User: The target is cysteine desulfurase.

Target sequence: MEIYLDNAATTPLSDPMKKYLTSILDLWGNPSSLYAKGTESKRIISDARRSVARFIHAVPDHIYFTPSGSACNTWAVRGYDKAHRHTVLYSPIAHKSILQCAEDCQYPHPLKTDCHGFIDLHDLEQRLASCHLPPFVIIDYANSEMGTIQDVERIIALTHSCHGIVYLDCTGSIPSIPIDVQKLNVDMAGFSAHKLGGLKGCGILYKKSFITLPPFIYGSQEQGLVGGTENILGIASAGKAVEAYDYSSIRPCGRDYVYNNIMKHIPDSYLIGAPVETGKRLPHNLYICFRGVDGESLMILLDMYGIQVSTGSACNGRSLSPSPALSAIGINRKDIHSCIRFSFSGRETIKELDYVCATLKQCVADLRGLHVP

Starting binder: DDDDDDDDDEFRERLRRFLERFYLVYLILFRRAARDGDEEESRYPMRRFFRMFFRDLFRLFADR

Predicted complex (target, then binder):
Amino acid sequence: MEIYLDNAATTPLSDPMKKYLTSILDLWGNPSSLYAKGTESKRIISDARRSVARFIHAVPDHIYFTPSGSACNTWAVRGYDKAHRHTVLYSPIAHKSILQCAEDCQYPHPLKTDCHGFIDLHDLEQRLASCHLPPFVIIDYANSEMGTIQDVERIIALTHSCHGIVYLDCTGSIPSIPIDVQKLNVDMAGFSAHKLGGLKGCGILYKKSFITLPPFIYGSQEQGLVGGTENILGIASAGKAVEAYDYSSIRPCGRDYVYNNIMKHIPDSYLIGAPVETGKRLPHNLYICFRGVDGESLMILLDMYGIQVSTGSACNGRSLSPSPALSAIGINRKDIHSCIRFSFSGRETIKELDYVCATLKQCVADLRGLHVP
Amino acid sequence: DDDDDDDDDEFRERLRRFLERFYLVYLILFRRAARDGDEEESRYPMRRFFRMFFRDLFRLFADR
């Protein structure tokens, strides 16, 4: 049985999306050109911009297509830092691209979180009140590792009361949480099209018109701010993905089924991130520490039985560092490598969920049985 | 150059951890095969294990 529980990382393209993209493969005209082939490509991009704008309750002129969600983060954070003098206040559990960008800013200051990954609003208030420069607050709407959802409206309101601005990374949240930039009154927001079922290689940045950013890539495209010949397929896929996207069907049933089974049947295991009963957790996210179990060994063993999950630590390239998010919430050091993220699609059957529960219980028991101190 | 020595030490540590984890998984699969006695049930995970082991080993060396 094959059960993919790493949907927070990536998802396969749907058959309708594949069919749509195939239908437009003949679009080769440069959108910047005035001849007919260029006009068709320009219409596709314009239609996608309108669909994306409508999806987040923005006007099309506030939407910028970028190469990725990480490009959105880099452009918003480092671009704003280069153009303005401000104090950067950032979430210590933000995405790696934000953490790296924020640490390179002129005046960076990490915010505090509690043990569940919620931004400490008292700390935020104190930092905002003591800023000598205008604050630039950078947060993720929700952490895709531990599932915690921030009180974004409160953070934005607090920041604006101190004449600061907010960049909101929505990449982890956008599959589950609808965004209304007018209601939130956020200054900038970014996300990736592939999180919504679009192609990889397309990021979306929203910014208010008065927010000045230098060009990310020199050229004429995207109002002169993101140059280069447009990624027509990526942009078209983003527009199509948001048109079909339905938040009303998102339910935590599969996540809760497995969570309740783990808590009942697998001893010495605990939930990381916001408690499920708070309603402040991504509905398809489950992040469990299995004490005494090497998380990478468990991930490998589960994959042998057709279950794909991830560890909390993405050990890419040469770094063997633990998860920054786990470190920031103060997890016990002996537990930091024992965490498994399950990210559900919401389409798992009861038979599939039962297989996950039974296989997980046995794999955890087997790994604990081999590790004799 | 000192940086080259540090990269080799990090690579050796990554390789050591890789081998240890796959060895632990192998032991579990082998123990289940011996206990359960079902040849088809034990062969499927073991074939999947070796396919993944070599794929990931080659990736580890390619990323060196």

All structures and binding outcomes here are computed predictions, not laboratory measurements.

Would you expect V25->W, L29->F and M52->G to help this binder engage the target?

Model: No, they are predicted to hinder engagement severely. In the starting binder, V25 and L29 on helix 1 rest against target I300, L301, M304 and Y305, while M52 on helix 2 meets M304. The variant has no reliable pose, so its contacts are unknown. The larger rings may crowd this hydrophobic patch, and glycine both removes a side chain and tends to destabilize helices. The starting binder remains the parent sequence.

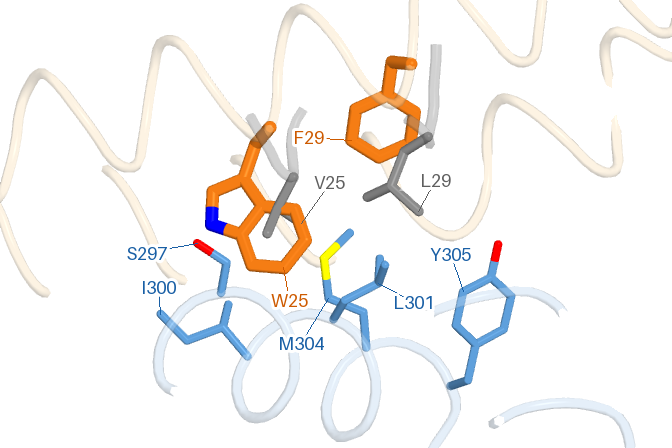
Binder replacements V25->W and L29->F near target I300, L301, M304 and Y305, with old side chains gray, new ones orange and target residues blue. Throughout, dashed lines are the polar contacts of just the one model drawn; the text counts only contacts that most of the models share.

User: True or false: compared with the parent sequence, L24->F, L29->N and R31->K change binding very little.

Model: False; predicted binding deteriorates, and the parent stays. Binder L24 and R31 only graze the target near L370, whereas L29 lies against M304 and Y305. A polar asparagine on that greasy surface is a plausible culprit, but the variant's placement is too uncertain to confirm it.

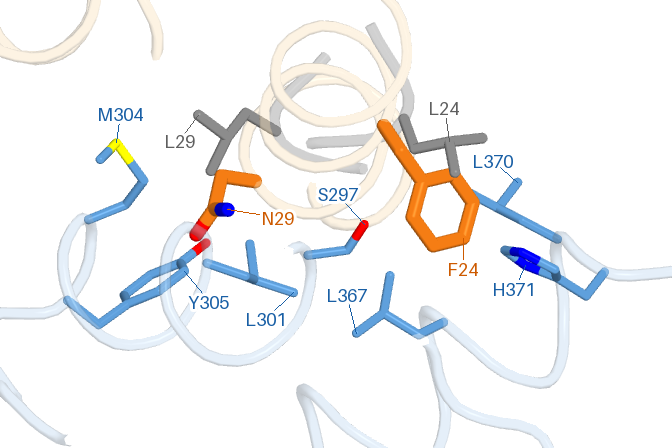
L29->N and L24->F, overlaid on the parent's pose, near target M304, Y305 and L370.

User: Would the variant with F18->L, F22->Y and M52->R hurt the binder's grip?

Model: No, it is predicted to improve it, and this becomes the parent sequence. Binder R52 keeps methionine's contact with target M304, reaches I300 and forms a salt bridge with D303. Arginine suits such a border, with a hydrocarbon stem for packing and a charged tip for the acid. Binder Y22 meets I300 as phenylalanine did, and position 18 has no steady contact either way. R52 is the likeliest contributor, though it is not tested alone.

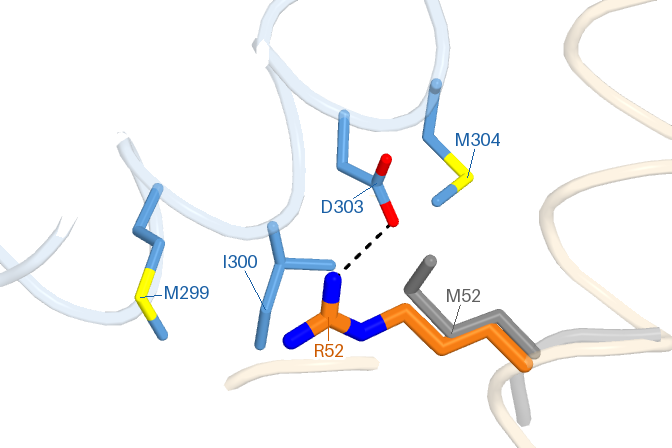
M52->R beside target I300, D303 and M304.

User: Do L29->F and R48->Q tend to improve or spoil binding?

Model: They tend to spoil it in the predictions, so neither is kept. Binder R48 on helix 2 forms salt bridges with target E2 and D303, hydrogen-bonds to the D303 backbone and leans on M304. The shorter, neutral glutamine holds none of these. Binder F29 adds a contact with target L301, evidently without compensating.

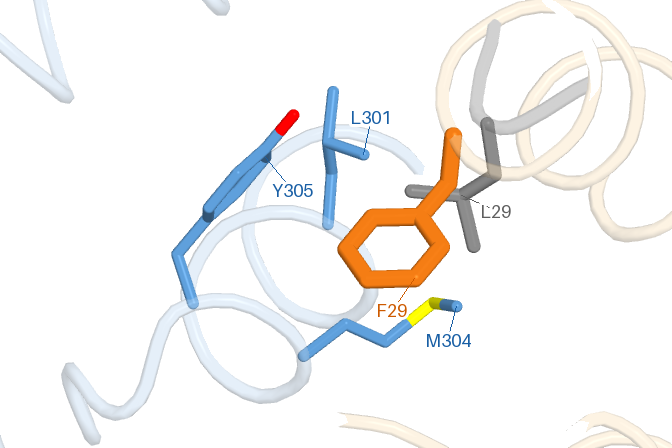
L29->F among target L301, M304 and Y305.

User: Should L29->I, R32->Y and R52->Q help the binder engage the target?

Model: No, engagement is predicted to suffer greatly, and the parent is unchanged. Binder R32 pairs with target D366 and hydrogen-bonds to Y305, while R52 pairs with D303. Neither tyrosine nor glutamine can make a salt bridge, and isoleucine alters the shape facing target M304 and Y305. With no dependable pose, the lost charges are only a likely explanation.

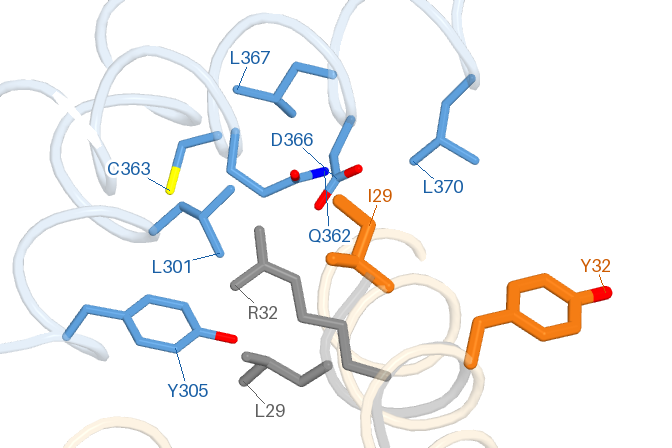
R32->Y and L29->I, overlaid on the parent's pose, near target L301, Y305 and D366.

User: True or false: R14->V with I28->M makes little difference to binding.

Model: False; modelled binding weakens, and both are dropped. Binder I28 nestles among target L301, D366, L367 and L370. Methionine loses the L367 contact, perhaps because its flexible, unbranched chain fills the space less well. Earlier in helix 1, V14 touches target L320 in place of arginine's contacts with G317 and R318. Either replacement could be responsible.

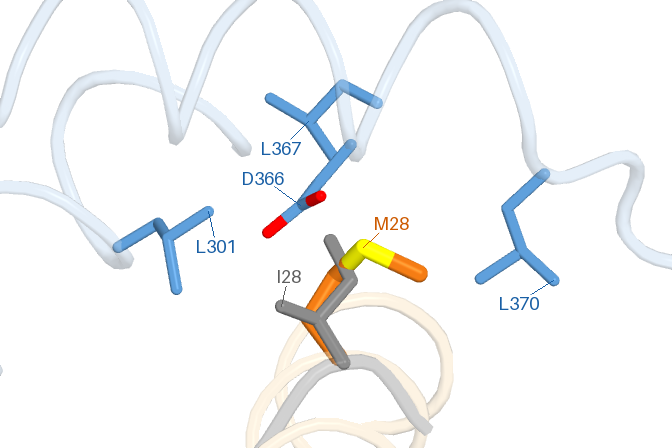
I28->M among target L301, D366, L367 and L370.

User: Would L29->F with R32->Q hurt the binder's grip?

Model: Yes, it is predicted to weaken it sharply, so the parent stands. Binder Q32 only brushes target Y305, giving up arginine's hydrogen bond there and its salt bridge with D366. F29 meets target M304 and Y305 as leucine did, but binder P45 loses touch with both.

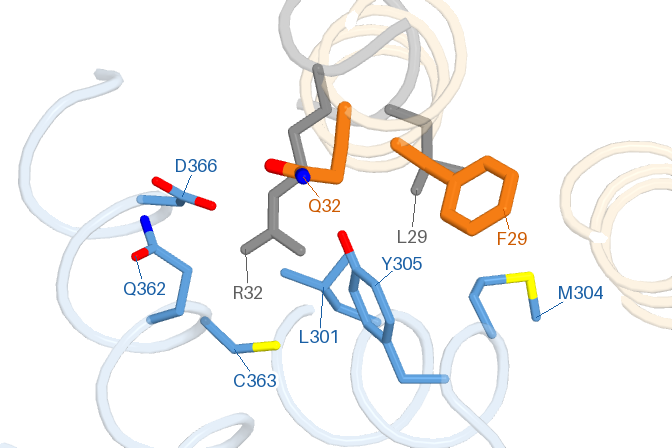
R32->Q and L29->F near target M304, Y305 and D366.

User: Does pairing L29->F with R31->K improve or spoil binding?

Model: It spoils predicted binding, and neither is carried forward. Binder K31 gives up only a glancing contact with target L370. F29 again meets M304 and Y305 while binder P45 loses them, suggesting that the ring may nudge helix 2 away. The setback is smaller than with R32->Q, which supports a real role for R32.

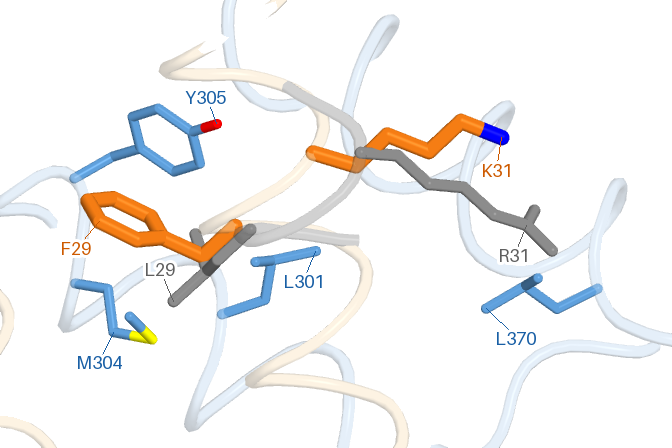
L29->F and R31->K near target M304, Y305 and L370.

User: Would you expect V25->L, I28->Y and R48->V to help engagement?

Model: No, predicted engagement is far poorer, and the parent remains. Binder V25 and I28 both sit against target L301, where larger side chains may not fit. Valine at 48 also cannot pair with target E2 or D303. The variant settles into no trustworthy pose, leaving these possibilities unresolved.

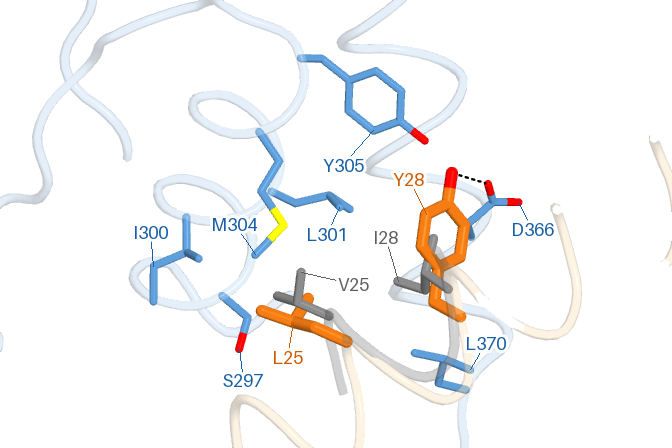
I28->Y and V25->L near target I300, L301, D366 and L370.

User: True or false: R21->Q and P45->L leave binding much as it is.

Model: False; predicted binding improves greatly, making this the parent sequence. Binder Q21 still rests on target E296 but gives up arginine's salt bridges with D294 and E296. L45 touches target M304 and Y305, as proline did. The contacts do not explain the gain. Leucine may steady helix 2, since proline lacks the backbone NH used in helical hydrogen bonding, but the two replacements are not separated.

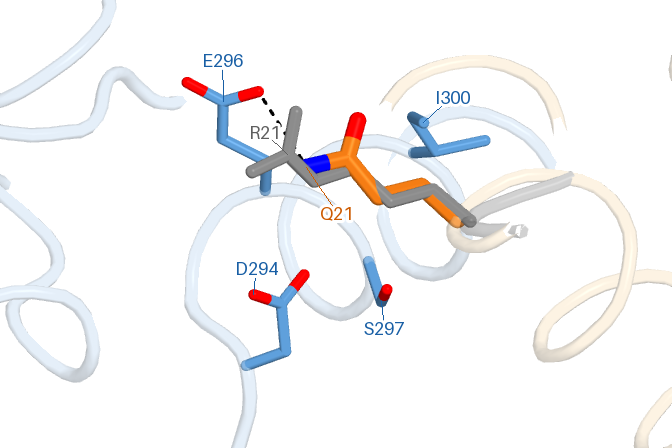
R21->Q beside target D294 and E296.

User: Would Q21->R, Y22->F and L45->P hurt the grip?

Model: Yes, the modelled grip weakens markedly, so the parent is retained. Binder R21 regains a salt bridge with target D294, F22 stays on I300, and P45 still meets M304 and Y305. The variant undoes both preceding replacements, which reinforces their joint value, although Y22->F may contribute too. An added salt bridge does not guarantee a better prediction.

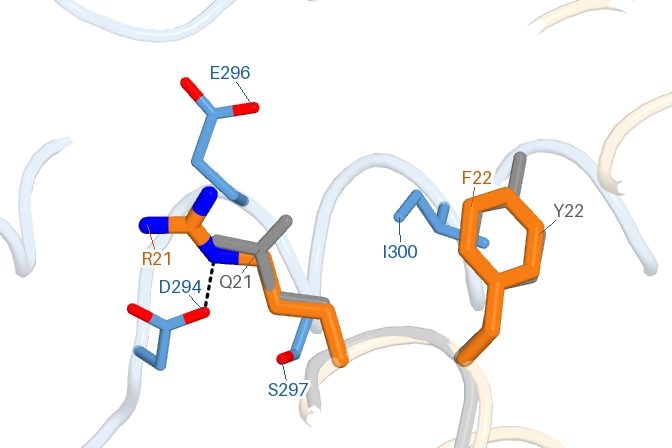
Q21->R and Y22->F near target D294, E296 and I300.

User: Do L24->F and R48->K tend to improve or spoil binding?

Model: They are predicted to spoil it and are not adopted. Binder K48 keeps the salt bridge with target E2 but loses the one with D303, along with a hydrogen bond to the M304 backbone. Arginine's broad tip may span these partners better than lysine's single amino group. Binder F24 also keeps only L370 of leucine's contacts with target L370 and V372, so the blame may be shared.

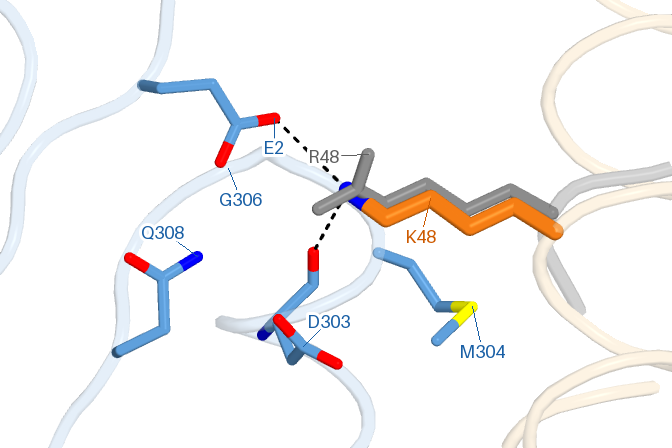
R48->K near target E2, D303 and M304.

User: Should L29->F, R32->F and D63->Q help the binder engage?

Model: No, they are expected to hinder it badly, and the parent stays. Binder L29 and R32 both contact target Y305. Two phenylalanines could crowd it, and neither can supply arginine's hydrogen bond. Binder Q63 also cannot keep aspartate's salt bridge with target R318. These are inferences, as no credible pose emerges.

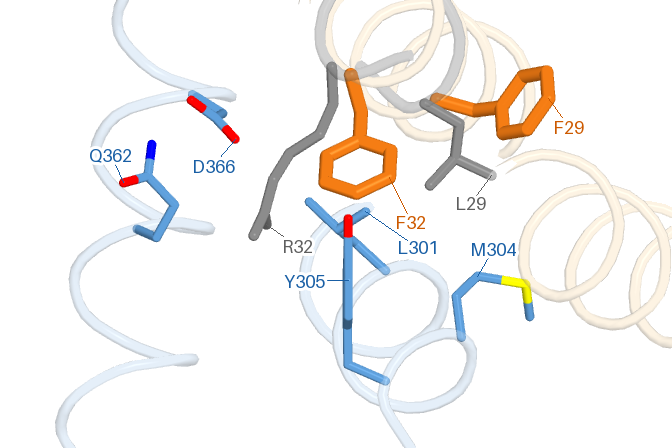
L29->F and R32->F, overlaid on the parent's pose, near target M304, Y305 and D366.

User: True or false: R14->T, L45->D and R48->L barely affect binding.

Model: False; computed binding deteriorates steeply, and all three are discarded. Binder D45 puts a negative charge where leucine meets target M304 and Y305, while L48 removes the positive partner of E2 and D303. T14 shortens a side chain that touches target L320. The helix 2 replacements seem chemically ill-suited, but the pose is too uncertain to assign blame.

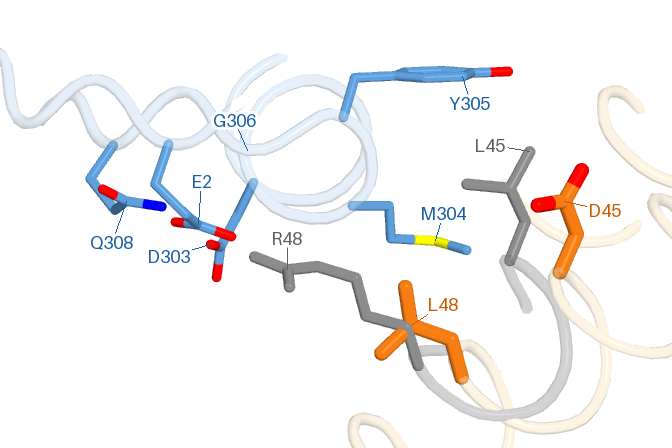
R48->L and L45->D near target E2, D303, M304 and Y305.

User: Would the L24->A, F30->V and D63->S variant hurt the grip?

Model: No, the predicted grip improves, and it becomes the parent sequence. Binder A24 only skims target S297 and L370, where leucine pressed on L370 and V372. Position 30 has no steady contact before or after, and S63 loses the salt bridge with target R318. Binder Q21 gains a hydrogen bond to target D294, so the small alanine may let helix 1 settle differently. Otherwise the contacts offer little explanation.

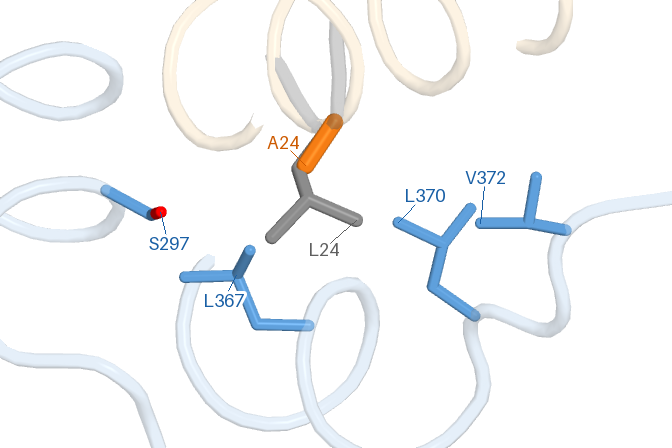
L24->A near target S297, L370 and V372.

User: Do Y22->F, L29->F and R31->K improve or spoil binding?

Model: They spoil it in the predictions, so the parent is kept. Binder F22 still meets target I300, and K31 remains peripheral. F29 extends from Y305 onto target L301 and M304, but binder F49 loses M304. The ring may again be gaining contact at the expense of helix 2.

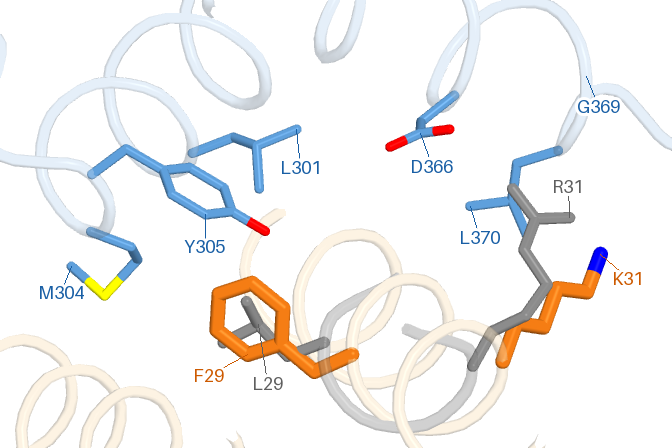
L29->F and R31->K near target L301, M304, Y305 and L370.

User: Which design comes out best, and what does this target want from a binder?

Model: The best is the current parent sequence, predicted to bind far better than the start and with a confidently modelled interface. It carries F18->L, R21->Q, F22->Y, L24->A, F30->V, P45->L, M52->R and D63->S.

Final binder: DDDDDDDDDEFRERLRRLLEQYYAVYLILVRRAARDGDEEESRYLMRRFFRRFFRDLFRLFASR

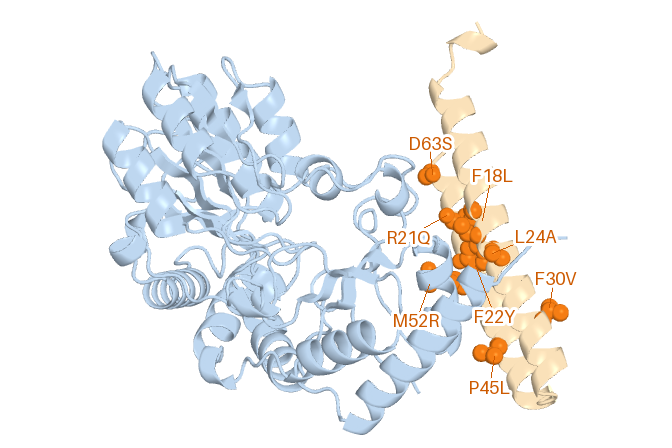
The final complex, with the target pale blue, the binder pale orange and side chains that differ from the start as orange spheres.

The predictions favor a hydrophobic center on target I300, L301, M304 and Y305, extending to L367 and L370. Binder V25, I28 and L29 cover it with modest aliphatic side chains, supported by Y22, L45 and F49. Around it they favor arginines: binder R32 for target Y305 and D366, R48 for E2 and D303, and R52 for D303. Binder R14 and D56 add contacts with target R318. The best design also has a neutral glutamine at 21 and a small alanine at 24.

The predictions argue against larger side chains at binder positions 24, 25, 28 and 29, polar ones at 29 or 45, proline at 45, and replacing R32 or R48, even with lysine at 48. Every variant containing L29->F fares worse than its parent. Because replacements always come in groups, these single-position preferences remain inferences.